# Fitting a nanobody to a Flavobacterium G domain-containing protein

The starting design is a 120-residue nanobody that rests all three CDR loops, and a little framework, against helices and loops of a G domain-containing protein from Flavobacterium.

Target sequence: MRLAILIIGVQNSGKTSTIKKLINQYGDGVGKIMRSSWRNIYMDLRFKSLRLTAYCIPASPTEKNLDLVDRFIDWDNLPQTIILAEQLNGNKYANTISFLTSNGYHIISYNLSNSIGTGIWDRFDSVSERIKLNGRADEILDDIKKYINSNGVI

Starting nanobody: QVQLQESGGGLVQAGGSLRLSCAASGSIGGFKLMGWYRQAPGKQRELVAHSLGKNGPAYADSVKGRFTISRDNAKNTVYLQMNSLKPEDTAVYYCNARERISEDGVEDYWGQGTQVTVSS

Predicted complex (target, then binder):
Amino acid sequence: MRLAILIIGVQNSGKTSTIKKLINQYGDGVGKIMRSSWRNIYMDLRFKSLRLTAYCIPASPTEKNLDLVDRFIDWDNLPQTIILAEQLNGNKYANTISFLTSNGYHIISYNLSNSIGTGIWDRFDSVSERIKLNGRADEILDDIKKYINSNGVI
Amino acid sequence: QVQLQESGGGLVQAGGSLRLSCAASGSIGGFKLMGWYRQAPGKQRELVAHSLGKNGPAYADSVKGRFTISRDNAKNTVYLQMNSLKPEDTAVYYCNARERISEDGVEDYWGQGTQVTVSS
């Protein structure tokens, strides 16, 4: 029942902004700078209930030149849920996938496009940023809810 | 001073088996993260398998179901059992150990490598 939310894209494609939007919209919020840490995501925001606690890693393994596994060297237990960024075609990408799959993580992934377009996962500019980030956060939350319901977690 | 000593490499026919061993010395508590990487000529070094303390092992997709990593913590030794070997497994196999040195940094330790050659 381990879950990984994986935001995939090239450098500066909006991976970190997408993760921050999810936490600001449906969690306890995050300031201007987001470091790796535990974050709450609420399935019922009005009462801050039906909480999912995830370890969020906004800097991709490829961009940090640090394998995902290296972050957990001194941990007793792996996180039940991880939310992370990863670079498309990055040199650490295969290691990230191997770690997640070998440790029983169900992966829900989202690919950020390099291309200008109208889709919520296409590149955004200053005009489209709010609309696209809102849509991304909503889609991620809905997919988490579906996963939780399908795996018998209420 | 940390030292990693590999053994068990060699020449084997396709479908055969080999068992690699790597003993670590020079670390007081041993290493929580140990594993095996391989490098074929002209290719980048790639992960084969690693073991992280009491957590489950991880394997590259290309070796899942054929290779098994195991540990003897009392001997600070990691093993790689390689079954159903294919010519594509031909490479120098390197033992690796890692320790965390900061939030964003690790120290890598490498063995000198052992050649595995799988003939058709």

Every structure and binding effect here is computed, not measured in a laboratory. Residues are numbered sequentially along each chain, without an antibody numbering scheme.

The binder's K32, L33, H50 and L52 gather around a hydrophobic patch formed by target V69, F72 and I73. CDR3 meets charged residues nearby, pairing R98 with target D67 and D70, and D104 with target K64. In CDR2, N55 lies against target L78, and the backbone of Y59 hydrogen-bonds to target S102.

## Around the three loops

What does G105Y do in CDR3? Predicted affinity rises, and this variant becomes the reference, the best design so far and the base for further changes. Tyrosine only grazes target L66, as glycine did, while binder R100 gains contact with target I73. Replacing a flexible glycine may steady the loop, but the local contacts do not explain the gain.

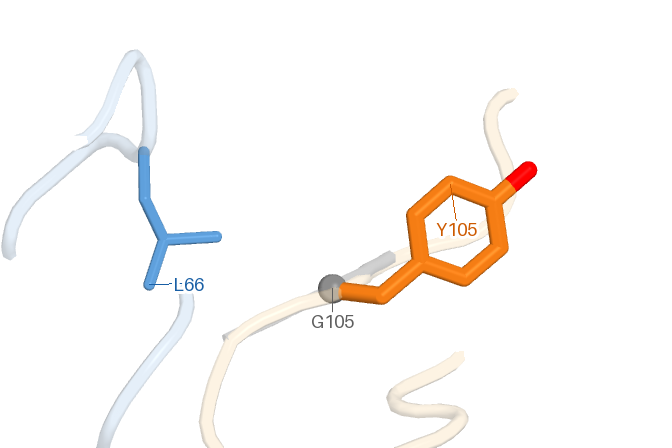
G105Y beside target L66, with the old side chain in gray, the new one in orange and the target in blue. Dashes in these pictures mark polar contacts in a single prediction; some don't hold up in repeat predictions, and the text doesn't count them.

How does K32L fare in CDR1? Predicted binding is sharply reduced. The lysine lay against target I73, whereas leucine finds no lasting partner. Binder F31 takes up contact with that isoleucine and new salt bridges reach target D74 and D76, but binder R98 stops packing against target D70. Lysine's reach and charge probably suit a hydrophobic spot bordered by acids.

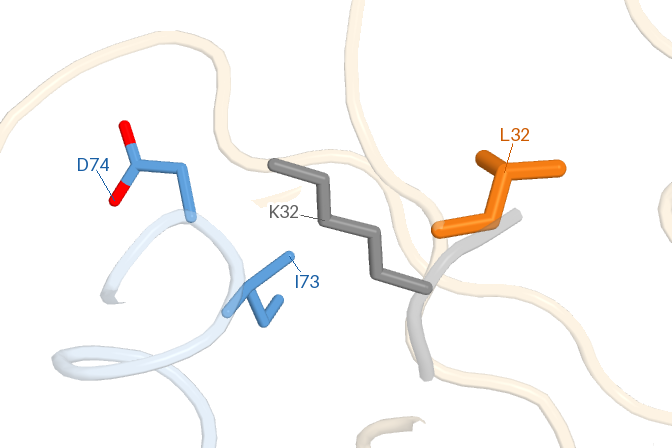
K32L with target I73 and D74.

What follows from A58G in CDR2? It comes out behind in the prediction. Alanine brushed target S98, F99 and S102, and glycine brushes S102 and N103. Despite new hydrogen bonds elsewhere, binder H50 and L52 lose target V69, and binder L47 loses target N95. Alanine may help hold the shape that seats these residues.

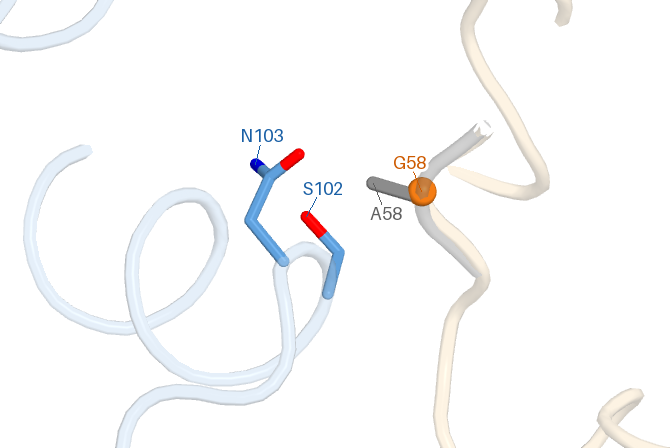
A58G near target S102 and N103, with the old binder laid onto the new pose.

And G53L, in the same loop? Predicted binding is improved, and the change joins G105Y in the reference. Neither residue makes a steady contact with the target, so the effect looks indirect. Binder K54 gains a salt bridge to target D76 and binder K32 settles against target D74, although L52 gives up target F72. Leucine may favor a loop shape that presents the lysines to these acids.

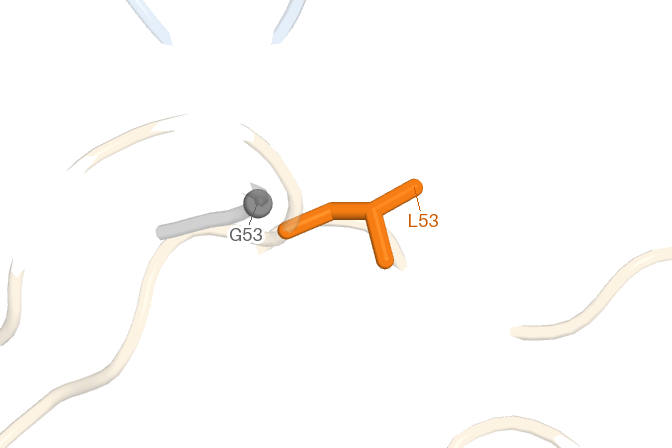
G53L, with no target residue close enough to be drawn.

What happens with D104Y in CDR3? Predicted affinity falls. Aspartate formed a salt bridge with target K64, and tyrosine merely leans on that lysine. Ring packing appears to be a poor substitute for an opposite charge here.

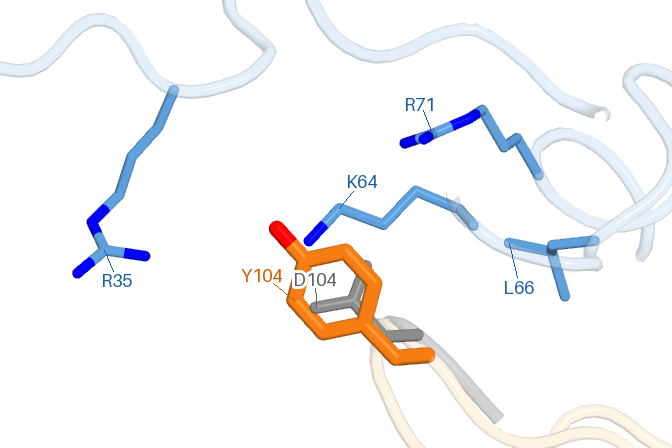
D104Y among target R35, K64, L66 and R71.

## CDR2 and the surface beneath it

How does A58G behave with L53 in place? It comes out far behind in the prediction. Light contacts with target S98 and F99 disappear again, and this time binder L52 loses target I73. In both backgrounds L52 loses part of the hydrophobic patch, which suggests that glycine at 58 loosens the loop.

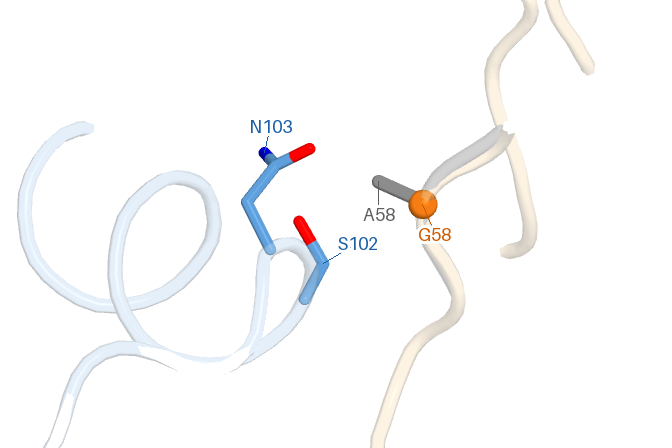
A58G beside target S102 and N103, with the old binder overlaid on the new pose.

What about L52G? It is predicted to destabilize the complex severely. Leucine covered target V69 and I73, and with glycine the nanobody cannot be placed reliably on the target. Removing the side chain probably leaves a hole in the hydrophobic center of the interface.

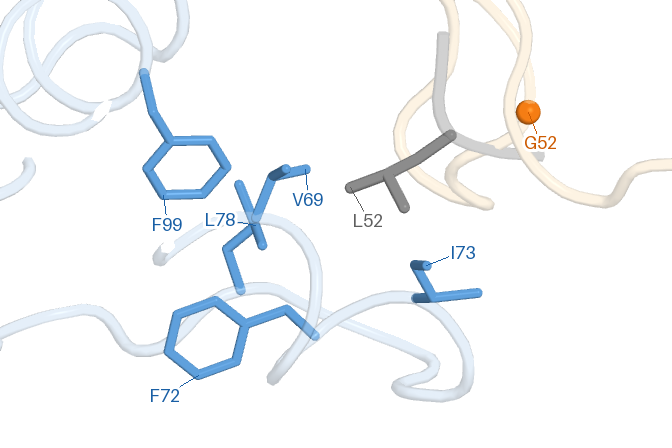
L52G with target V69, F72, I73, L78 and F99.

Where does N55Y lead? Predicted affinity falls steeply. Asparagine hydrogen-bonded to the backbone of target W75 and L78 and rested against N77 and L78. Tyrosine keeps all of this and adds bonds to the backbone of target D76 and N77. However, binder K32 and K54 lose their packing against target D74 and D76, and binder Y59 loses its bond to target S102. Accommodating the ring may pull the surrounding contacts out of place.

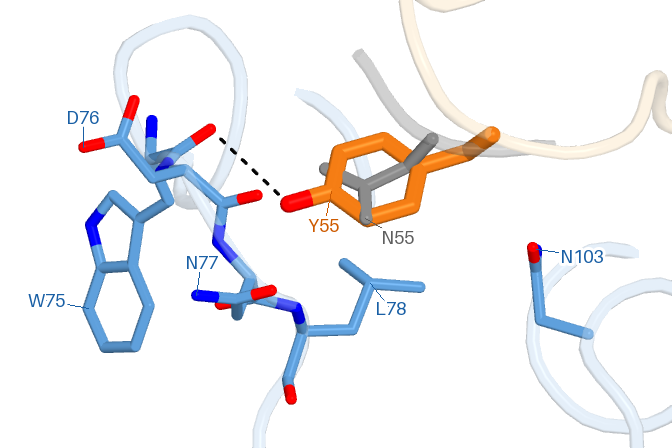
N55Y with target W75, D76, N77, L78 and N103.

## The target's D67 to D74 stretch

What do L33Y and R100K do together? The pair is predicted to impair binding greatly. Tyrosine covers target V69 and I73, as leucine did. Lysine keeps arginine's hydrogen bond to the backbone of target R71, loses the one to D70, and trades packing against R71 and I73 for a salt bridge with D74. Binder K32 loses its own bridge to that aspartate, while H50 and L47 lose target V69 and N95, respectively. Crowding by the ring or competition between the lysines could contribute, but this variant cannot separate the two changes.

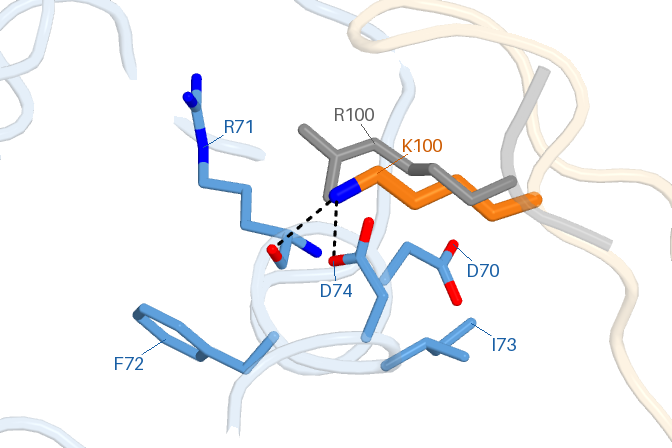
R100K with target D70, R71, F72, I73 and D74.

How does the complex respond to R98Q? Predicted binding is drastically reduced. Arginine bridged target D67 and D70, and the glutamine variant yields no trustworthy arrangement of the two proteins. Glutamine can donate hydrogen bonds, but it is shorter and neutral, so it probably cannot satisfy both acids.

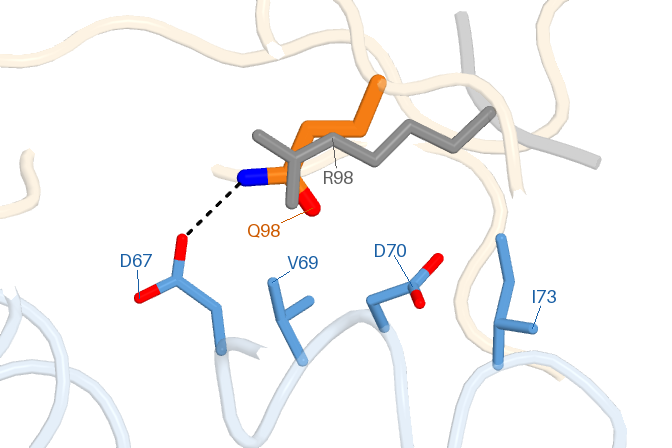
R98Q with target D67, V69, D70 and I73.

What if L52M is combined with R98Y? This variant lands far behind the reference in the prediction. Its placement is too uncertain to assign contacts. Methionine is a more flexible replacement for the leucine over target V69 and I73, and tyrosine lacks the charge that paired with target D67 and D70. Given R98Q, losing arginine may be explanation enough, which leaves methionine's own effect unknown.

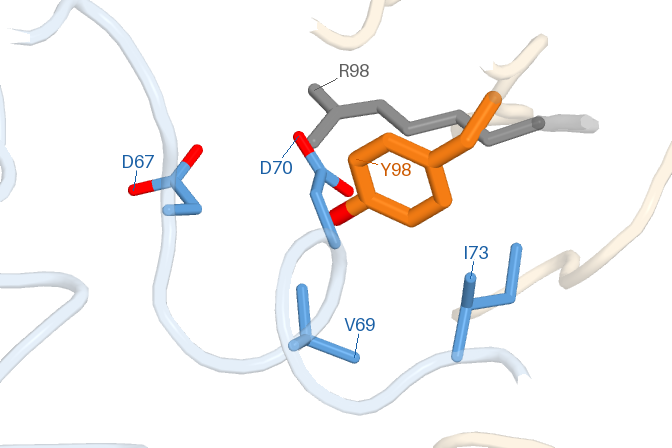
R98Y with target D67, V69, D70 and I73.

And P57S with R98E? Predicted affinity falls a long way, again without a dependable model of the complex. Proline only skimmed target S102 and N103, though it may have shaped CDR2. Glutamate would bring a negative charge to target D67 and D70, so repulsion is a plausible cause, but neither change is tested alone.

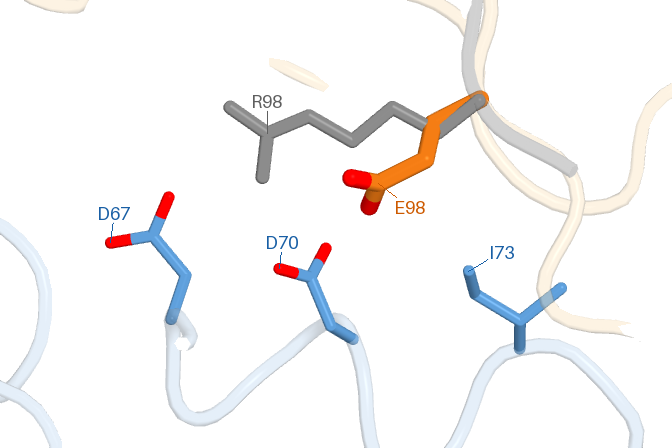
R98E near target D67, D70 and I73, with the variant laid onto the earlier design's pose.

## The target's L78 loop and its neighbors

What comes of pairing N55I with R100K? Predicted affinity rises, and both changes enter the reference. Isoleucine gives up asparagine's hydrogen bonds to the target backbone but still fits against target N77 and L78. Lysine holds on to target I73 and the backbone of R71, and binder L52 regains target F72. Better hydrophobic packing may outweigh the lost bonds, although neither change can take the credit alone. R100K evidently can be accommodated, so the earlier loss with L33Y may reflect that tyrosine or the particular combination.

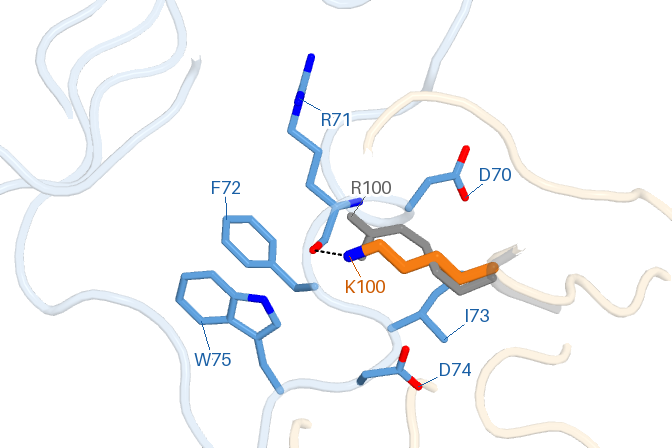
R100K alongside target D70, R71, F72, I73, D74 and W75.

What is the effect of L52Y? It is predicted to destabilize the complex badly. Leucine touched target V69, F72 and I73, while tyrosine keeps only V69 and reaches F99. Binder H50 loses both V69 and F99 on the target, and I55 loses target N77. The ring seems to displace the histidine. Together with L52G, this suggests a space that suits leucine's size and shape.

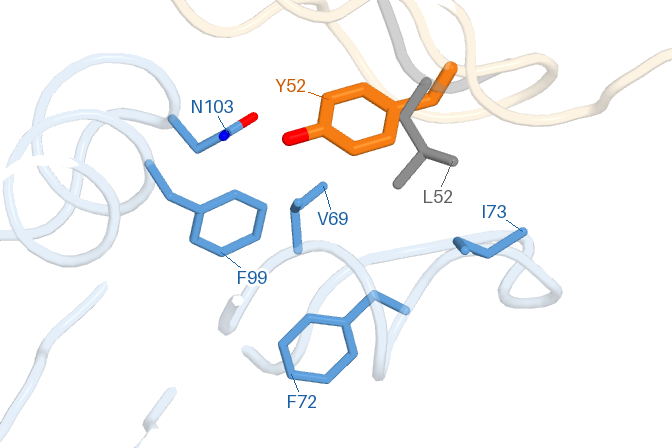
L52Y with target V69, F72, I73, F99 and N103.

How does Y59G turn out? Predicted binding is much reduced. Tyrosine's backbone hydrogen-bonded to target S98 and S102, and glycine keeps only the latter. Other losses include binder H50's contact with target F99 and the bond from the binder's own K64 to target T101. Even a contact made through the backbone may need a side chain to keep that backbone in position.

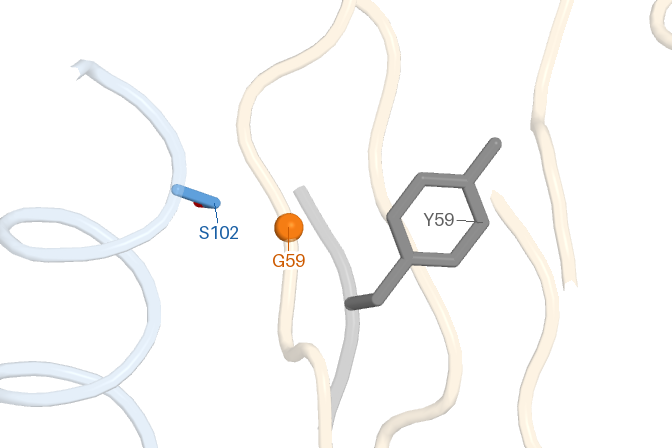
Y59G beside target S102.

What results from I55A with Y105E? The pair is predicted to impair binding. Alanine still reaches target L78 but no longer N77, and glutamate only grazes target L66, like the tyrosine before it. Binder G56 gains a backbone hydrogen bond to target N103, while H50 and D104 lose packing against target F99 and K64, respectively. Thinner packing may explain the drop, with either change or both responsible.

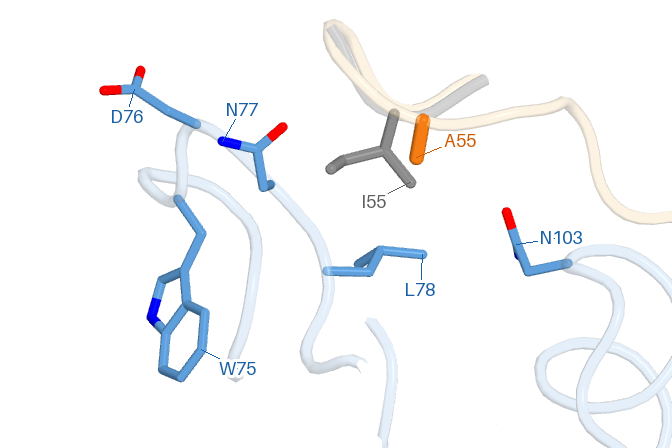
I55A with target W75, D76, N77, L78 and N103.

## The whole interface

The best design carries G53L, N55I, R100K and G105Y. It comes out far ahead of the starting nanobody in the prediction, with a confidently modelled interface.

Final nanobody: QVQLQESGGGLVQAGGSLRLSCAASGSIGGFKLMGWYRQAPGKQRELVAHSLLKIGPAYADSVKGRFTISRDNAKNTVYLQMNSLKPEDTAVYYCNAREKISEDYVEDYWGQGTQVTVSS

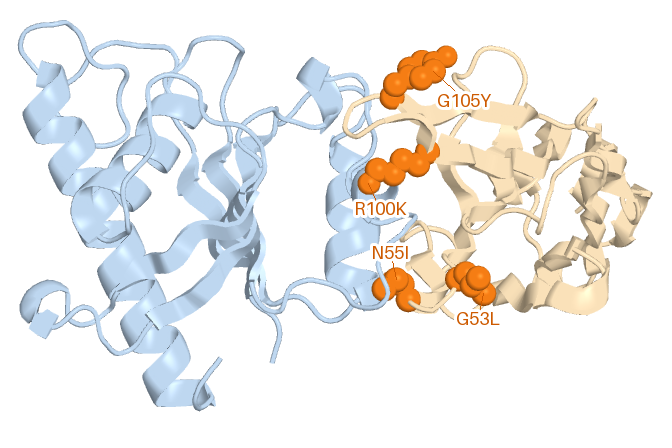
The final complex, with the target in pale blue, the binder in pale orange and the side chains that differ from the start as orange spheres.

The predictions favor a binder built around two anchors: leucine at 52 on target V69, F72 and I73, supported by binder L33 and H50, and arginine at 98 between target D67 and D70. Around these they favor complementary charges, with lysines at 32 and 54 facing target D74 and D76, and aspartate at 104 facing target K64. Isoleucine at 55 and lysine at 100 are favored as a pair.

Positions with little direct side-chain contact matter too, probably through loop shape: binder L53, A58, Y59 and Y105 are each preferred to glycine. The predictions argue against removing the charge at 32, 98 or 104, putting glycine at 52, or placing tyrosine at 52 or 55, where new local contacts come at the expense of neighboring ones.